Mutations in a minibinder against the TdcF protein

The starting design is a 79-residue minibinder that rests two helices against loops of its target, the TdcF protein. All structures and binding effects described here are computed predictions, and none has been measured.

Target sequence: MGKKVISTKNAPAAIGPYAQGIDGGGTVYVSGQLPADPETGELAGEDIASQTEQSLKNVQAVLGEAGLTLGHVVKASVFLKDMGDFAGMNEVYARYFTEHCPARSAVQVAALPKDALVEIEVIAVR

Starting binder sequence: SEEDERDEEETVGKFKDAQSRLVARTERETAGLGKEEQAEAVRKAKERMLKRWSEKVALLFAGKPELAERISERFRAAL

Backbone model:
């Protein structure tokens, strides 16, 4: 199986034993994107809407480095700190994923790094 | 160790690249301000960056606190 690392300065740097994304022979896996600013590392605002938007922009940046768009996404996993944020997350999400939406999971987790409200990972196909 | 040295150099390199991009971004966003106000905005952006990158390194290298501290000092020196 062919494997290529996807790396861009337009998403938060991968520091540690992982890649921002991997192209595994036409299937692109994007690591869960926290809503961090790519340069400062700060979370984008304190509200679910601002954070969801930044997480999706980071996903777009990693996909863009692979030559893909959100239209190539077949599965999205949304991790929420609090399920009460589902509606706020979903309003932003719906602006980024329109017709022919990917398969999706949205679940509440015990914790996210840096007290982020949301993390989004995607799988895309060329 | 050799692995630690590679991790350190990679991390510092990523910081320097991000810093250059942040400075350029901040200067564009503040182009309508006076020079002193623009310089202050750049300084504040660097302070926020240093704080968050140092926190990330402290977390990711928690098992190697001397390495984490050395990397954070190199971040500071690069500002």
């Amino acid at each position: 199986m062919g494997k290529k690392v996807i790396s861009t300065k337009n998403a938060p740097a991968a520091i540690g034993p992982y890649a921002q994304g991997i192209d595994g022979g036409g299937t692109v896996y994007v690591s869960g994107q926290l809503p961090a600013d790519p340069e400062t590392g700060e979370l984008a605002g304190e509200d679910i809407a601002s954070q969801t938007e930044q997480s999706l922009k980071n996903v777009q940046a990693v996909l863009g480095e692979a030559g893909l768009t959100l239209g190539h996404v077949v599965k999205a996993s949304v991790f929420l700190k609090d399920m009460g944020d589902f509606a706020g997350m979903n309003e932003v999400y719906a602006r980024y994923f329109t017709e022919h939406c990917p398969a999706r999971s949205a679940v509440q987790v015990a914790a996210l790094p840096k007290d982020a409200l949301v993390e989004i990972e995607v799988i895309a196909v060329r | 160790s050799e692995e630690d040295e590679r991790d350190e150099e990679e991390t510092v390199g990523k910081f320097k690249d991000a810093q250059s991009r942040l400075v350029a971004r901040t200067e564009r966003e503040t182009a309508g301000l006076g020079k002193e106000e623009q310089a202050e905005a750049v300084r504040k952006a660097k302070e926020r960056m240093l704080k968050r990158w140092s926190e990330k390194v402290a977390l990711l290298f928690a098992g190697k606190p001397e390495l984490a501290e050395r990397i954070s000092e190199r971040f500071r020196a690069a500002l």

On the binder's first helix, Asp17 forms a salt bridge with target Lys9, while Arg21 and Arg25 face an acidic stretch containing target Asp37 and Glu39. On the second helix, Arg48 pairs with target Glu42, and Trp53 hydrogen bonds to the backbone of target Glu39. Binder Thr11, Trp53, Lys56, Leu60 and Phe61 gather around the target's hydrophobic Ile15. Each candidate is compared with its parent, the best design up to that point.

1. Could Arg21Leu boost the binder's affinity for the target? No, it is predicted to reduce binding sharply. In the parent, Arg21 on the first helix lies against target Lys9 and Glu39, hydrogen bonds to Asn10 and forms a salt bridge with Glu39. Leucine has neither the charge nor the hydrogen-bond donors for that role, which may be why the candidate cannot be placed reliably on the target. Arg21 stays.

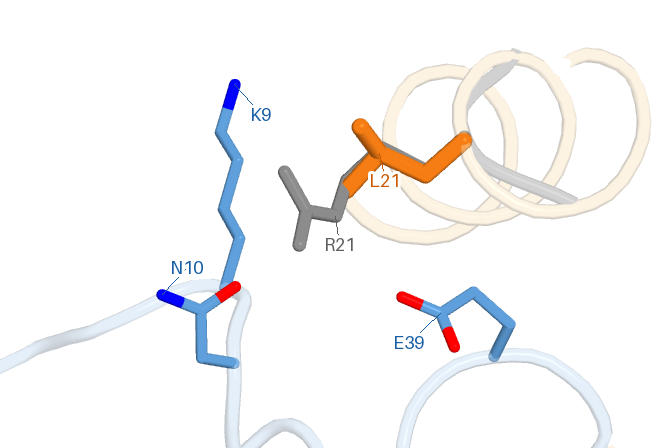
Arg21Leu is overlaid on the parent's pose, with the old side chain in gray, the new one in orange, and target Lys9, Asn10 and Glu39 in blue. Each close-up shows one of several predicted models, with close polar atoms joined by dashes; the discussion ignores those that don't recur across predictions.

2. Would you expect Lys56Gln to help this binder engage the target? No, predicted engagement is about the same. Lys56, on the second helix, touches target Ile15 and hydrogen bonds to the backbone of target Ala13. Glutamine keeps the Ile15 contact and bonds to target Lys114 instead, while binder Leu60 gains a contact with target Gly16. The exchange appears to be an even one, and the parent is kept.

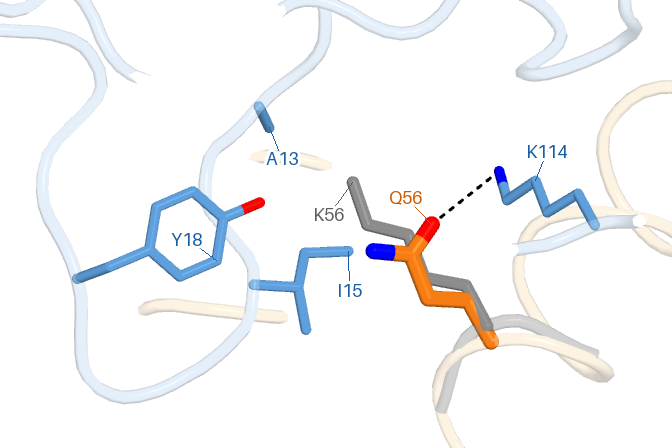
Lys56Gln is shown with target Ala13, Ile15, Tyr18 and Lys114.

3. How does predicted affinity change with Leu22Pro? It falls steeply in the model. Leu22 sits within the first helix and leans on target Glu39 and Thr40, whereas the proline candidate has no convincing bound arrangement. Proline lacks the backbone NH that a helix uses for hydrogen bonding, so it probably distorts the segment that also presents binder Arg21 and Arg25. The mutation is dropped.

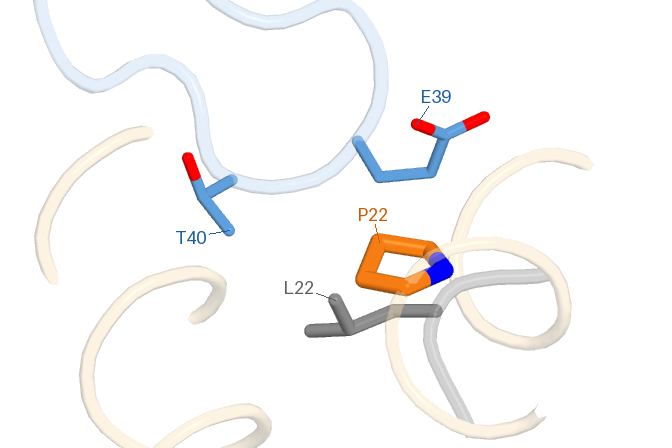
Leu22Pro is overlaid on the parent's pose beside target Glu39 and Thr40.

4. What's the verdict on Gly13Ser, Lys56Leu and Leu60Gly together? Favourable: predicted binding improves. Position 13, on the first helix, makes no lasting target contact before or after. On the second helix, Leu56 gives up lysine's hydrogen bond to target Ala13 and rests against target Ile15 and Lys114. Gly60 only grazes target Ile15, Gly16 and Pro17, where leucine sat against Ile15. Binder Trp53 gains contact with target Ala13 and binder Phe61 with target Gly16, while binder Thr11 loses Ile15. The helix may settle differently against this loop, but the comparison cannot credit any one mutation. All three pass into the new parent.

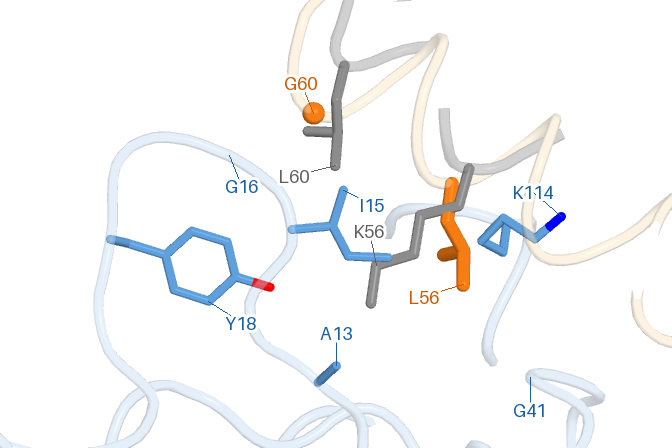
Lys56Leu and Leu60Gly are shown with target Ala13, Ile15, Gly16, Tyr18, Gly41 and Lys114.

5. Which direction does binding move with Asp17Tyr? Downward, according to the prediction. Tyrosine at this first-helix position still touches target Lys9 but cannot reproduce aspartate's salt bridge. Binder Lys14 also loses its hydrogen bond to the backbone of target Ala14, and binder Leu22 loses contact with target Glu39. An aromatic ring seems a poor substitute for a negative charge beside this lysine, and Asp17 remains.

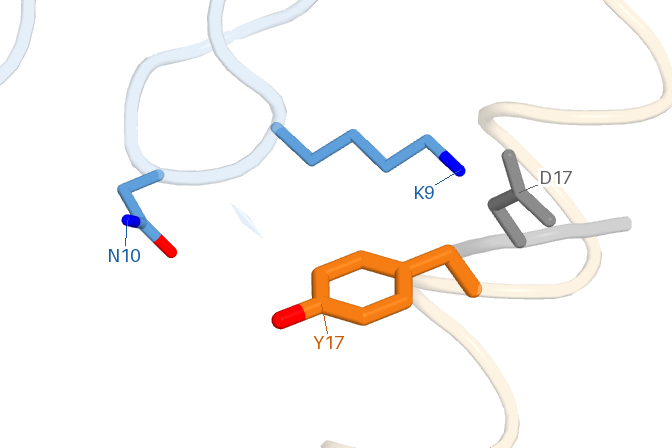
Asp17Tyr is shown with target Lys9 and Asn10.

6. In the computational model, do Arg21Val, Leu22Asn and Trp53Leu tighten or loosen the complex? They loosen the modelled complex greatly, leaving no dependable placement. Valine removes the groups with which Arg21 binds target Asn10 and Glu39, and asparagine makes the side chain facing target Glu39 and Thr40 polar. Leu53 lacks the indole ring that covers target Ala13 and Ile15 while bonding to the Glu39 backbone. Their separate costs are unknown, although replacing Arg21 alone has already been very damaging. None is kept.

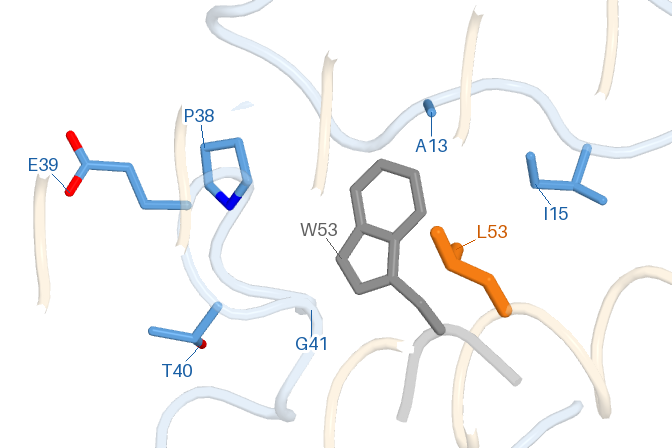
Trp53Leu is shown with target Ala13, Ile15 and the stretch from Pro38 to Gly41.

7. Could Asp17Glu strengthen the binder's hold on the target? No, binding is predicted to stay roughly level. Glutamate is one methylene longer than aspartate, yet it preserves both the packing and the salt bridge with target Lys9. Taken with the tyrosine result, this suggests that charge matters more here than exact reach. The parent keeps Asp17.

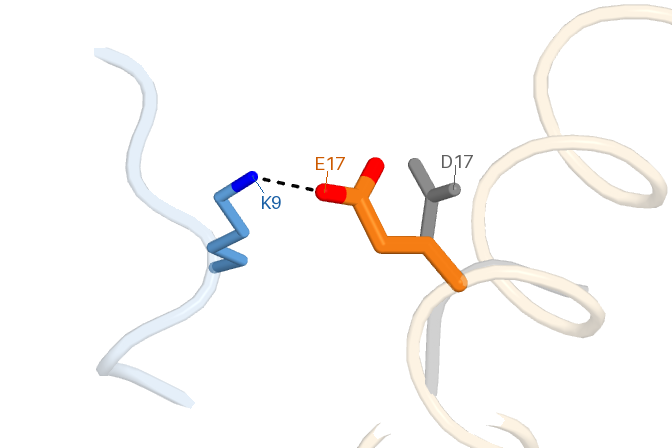
Asp17Glu is shown with target Lys9.

8. Would you expect Val57Arg to help the binder engage? No, it is predicted to hinder engagement severely. Val57, on the second helix, makes only glancing contact with target Ile15, but with arginine there the binder finds no well-defined position. A long, charged side chain is probably hard to accommodate among the hydrophobic groups around Ile15. Valine is retained.

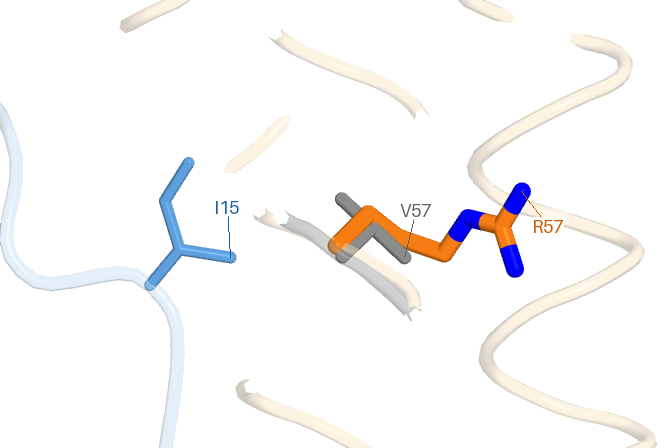
Val57Arg is shown with target Ile15.

9. What happens to predicted affinity with Ala18Asn? It holds about steady in the model. Ala18, on the first helix, just brushes target Pro38 and Glu39. Asparagine adds a hydrogen bond to the Glu39 backbone, and binder Arg21 gains one to the backbone of target Lys9. However, binder Trp53 loses its own bond to the Glu39 backbone, and binder Lys14 and Leu22 lose their packing against target Ala13 and Glu39, respectively. Gains and losses appear to cancel, and the parent stands.

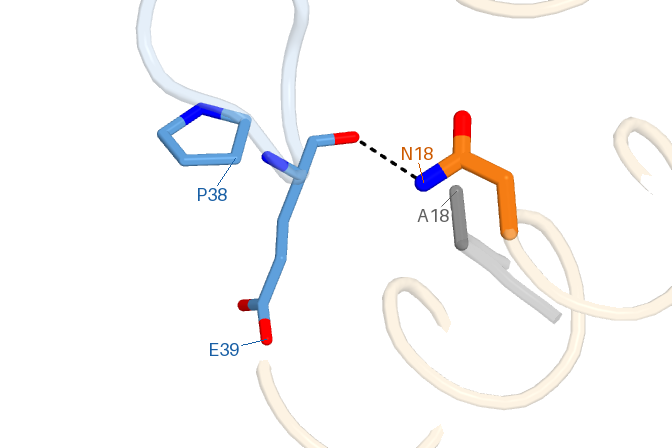
Ala18Asn is shown with target Pro38 and Glu39.

10. What's the verdict on combining Thr11Val, Met49Leu and Phe61Tyr? Unfavourable, with much weaker predicted binding. Val11, on the first helix, loses threonine's faint touch on target Ile15. On the second helix, Leu49 still meets target Thr40, and Tyr61 still meets target Ile15 and Gly16. Elsewhere, binder Leu22 comes away from target Glu39 and Thr40, binder Lys14 loses its bond to target Ala14, and binder Arg52 approaches the like-charged target Lys114. These shifts suggest a poorer overall fit, though they cannot be traced to one mutation. The set is discarded.

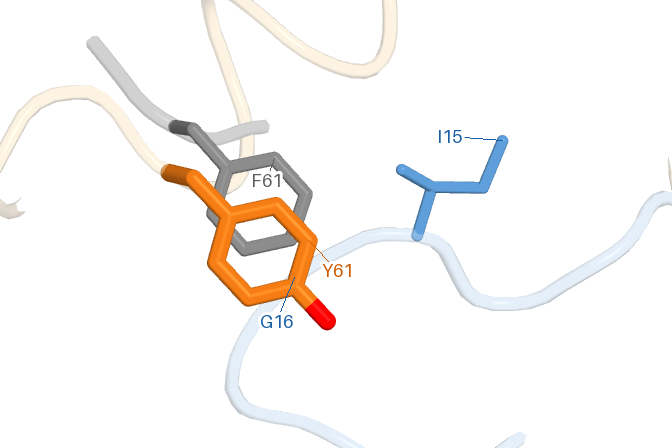
Phe61Tyr is shown with target Ile15 and Gly16.

11. Which way does binding move with Ala18Ile, Glu55Asp and Val57Met? Far downward in the prediction, with no trustworthy bound structure. In the parent, all three positions touch the target only lightly: Ala18 at target Pro38 and Glu39, Glu55 on the second helix at target Lys114, and Val57 at target Ile15. Larger side chains at 18 and 57 might crowd the interface, but the contacts do not establish a cause. The parent is unchanged.

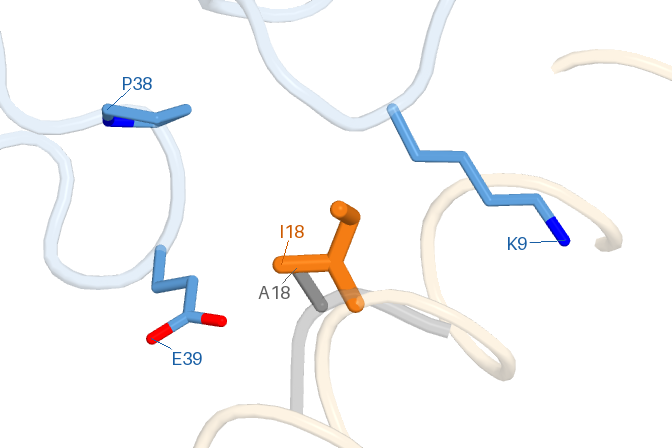
Ala18Ile is shown with target Lys9, Pro38 and Glu39.

12. In the model, does Leu56Gln tighten or loosen the complex? It tightens the predicted complex. Glutamine stays against target Ile15 and drops leucine's contact with target Lys114, while binder Thr11 regains its contact with Ile15. Since glutamine and lysine performed alike earlier, this site may prefer a flexible side chain with a polar tip. This design differs from candidate 2 only by Ser13 and Gly60, which points to one or both as the source of the gain in candidate 4. Gln56 joins the parent.

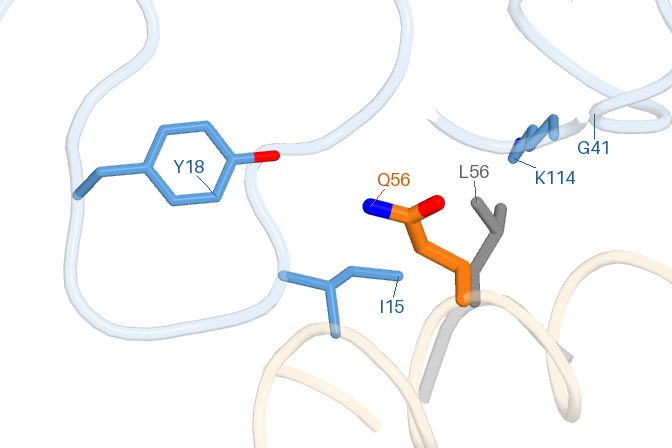
Leu56Gln is shown with target Ile15, Tyr18, Gly41 and Lys114.

13. Could Arg21Lys boost affinity for the target? No, predicted binding drops heavily, and the binder's placement becomes uncertain. Lysine keeps the positive charge, but it is shorter and lacks the broad guanidinium group of arginine, which in the parent engages target Asn10 and Glu39 together. Charge alone therefore seems insufficient at this position, and Arg21 is kept.

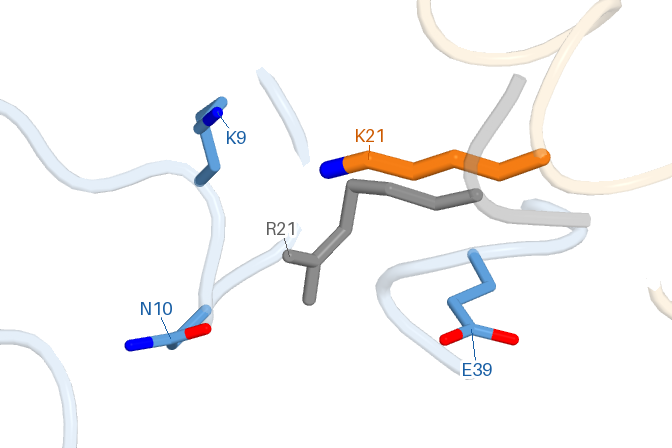
Arg21Lys is shown with target Lys9, Asn10 and Glu39.

14. Would you expect Arg52Ala to help this binder engage the target? Yes, the prediction is that it helps. On the second helix, alanine lies against target Gly41 and Glu42 just as arginine does, so the contacts do not explain the gain. One possibility is that it helps to remove a flexible, positive side chain that came near target Lys114 in candidates 5 and 10. Ala52 is carried forward.

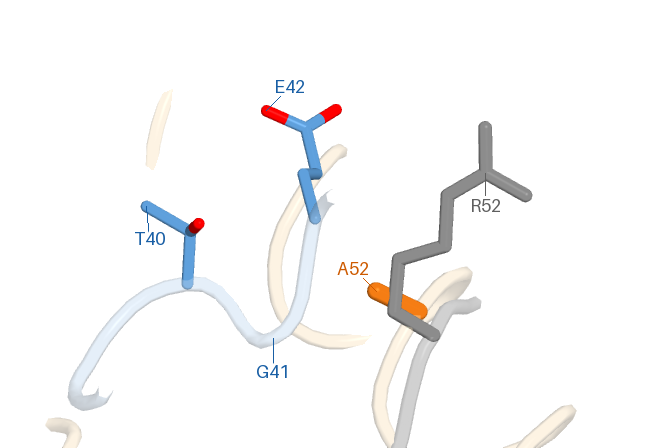
Arg52Ala is shown with target Thr40, Gly41 and Glu42.

15. How does predicted affinity respond to Arg21Ala, Arg25Leu and Glu55Arg? It falls a long way, and no reliable complex emerges from the model. In the parent, Arg21 pairs with target Glu39 and bonds to the backbone of target Lys9, while Arg25 pairs with target Asp37 and Glu39. The candidate strips both charges from opposite the acidic loop and puts a positive one near target Lys114. Losing Arg21 could be sufficient, so the other effects remain unresolved. None is adopted.

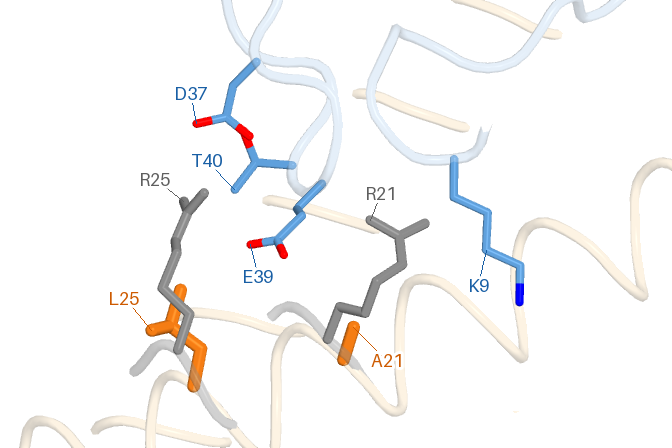
Arg21Ala and Arg25Leu are shown with target Lys9, Asp37, Glu39 and Thr40.

16. What's the verdict on Ala18Leu? Unfavourable: predicted binding is far weaker. Despite its size, leucine only skims target Lys9, Pro38 and Glu39. Meanwhile, binder Thr11, Lys14 and Arg21 lose their packing against target Ile15, Ala13 and Glu39, respectively, and a new salt bridge from binder Glu55 to target Lys114 does not compensate. Nonpolar bulk may displace the first helix, whereas the tolerated asparagine can bond to the target backbone. Ala18 stays.

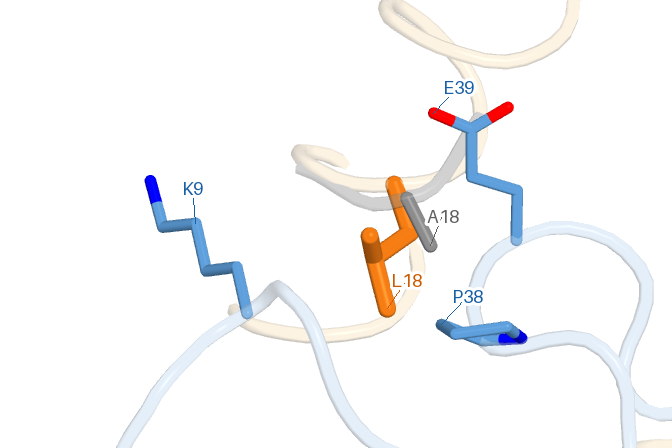
Ala18Leu is shown with target Lys9, Pro38 and Glu39.

17. Which direction does binding move with Val57Ala? Hardly anywhere; the prediction stays essentially flat. In the current parent, Val57 rests against target Ile15, which alanine scarcely reaches. That contact appears dispensable, so the earlier arginine result more likely reflects added size or charge than the loss of valine. The parent is retained.

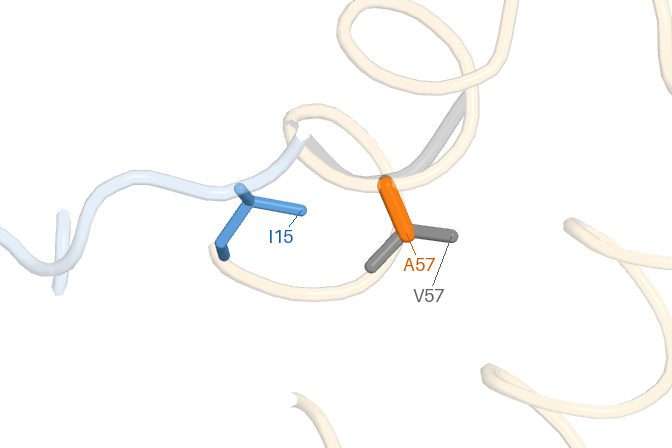
Val57Ala is shown with target Ile15.

18. In the computational model, does Lys44Glu tighten or loosen the complex? Neither; modelled binding is about the same. This second-helix position has no persistent target contact with either side chain, which probably explains why even a charge reversal matters little. The mutation is not carried forward.

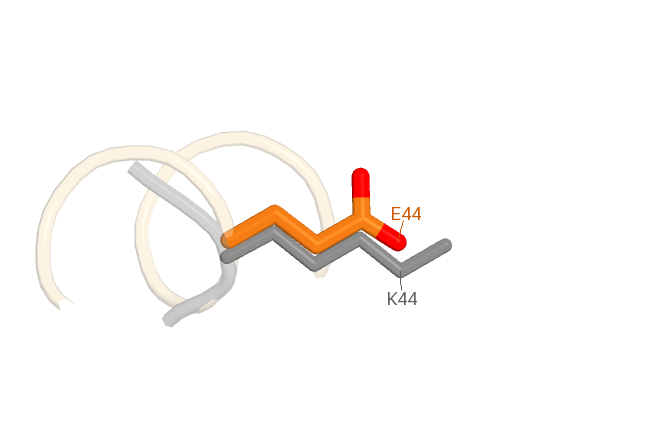
Lys44Glu is shown with no target residue close enough to be drawn.

The best design overall is candidate 14, which is predicted to bind far better than the start and differs from it by Gly13Ser, Arg52Ala, Lys56Gln and Leu60Gly.

Final binder sequence: SEEDERDEEETVSKFKDAQSRLVARTERETAGLGKEEQAEAVRKAKERMLKAWSEQVALGFAGKPELAERISERFRAAL

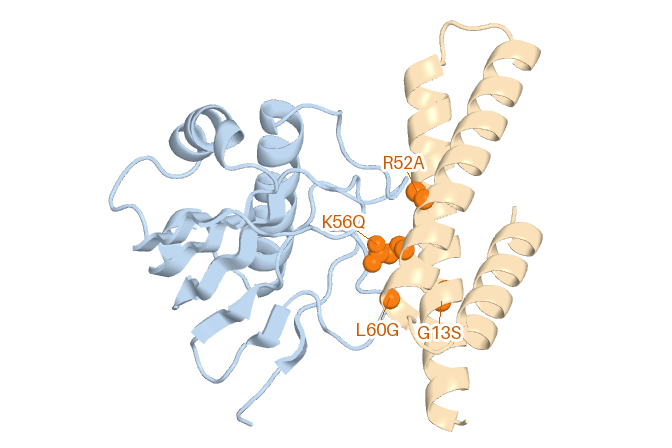
The whole final complex is shown with the target in pale blue, the binder in pale orange and the side chains that differ from the start as orange spheres.

Against TdcF, the predictions favour a first helix that complements the target's charges. The clearest requirement is arginine at binder position 21, facing target Glu39, where even lysine is a poor substitute. Position 17 does well with either acidic residue opposite target Lys9. Binder Arg25 and Arg48 add salt bridges along the acidic loop, although neither is tested alone, and binder Leu22 and Met49 supply nonpolar contact with target Thr40.

Around target Ile15, the favoured design keeps aromatic Trp53 and Phe61, with Thr11 alongside and Lys14 bonding to the nearby target backbone. The case for these binder residues rests on modelled contacts and, for some, on combined mutations. Single mutations favour glutamine over leucine at 56 and alanine over arginine at 52, and allow valine or alanine at 57. Ser13 and Gly60 are supported only as a pair. The predictions argue against proline at 22, tyrosine in place of the acid at 17, nonpolar bulk at 18 and a large charged residue at 57.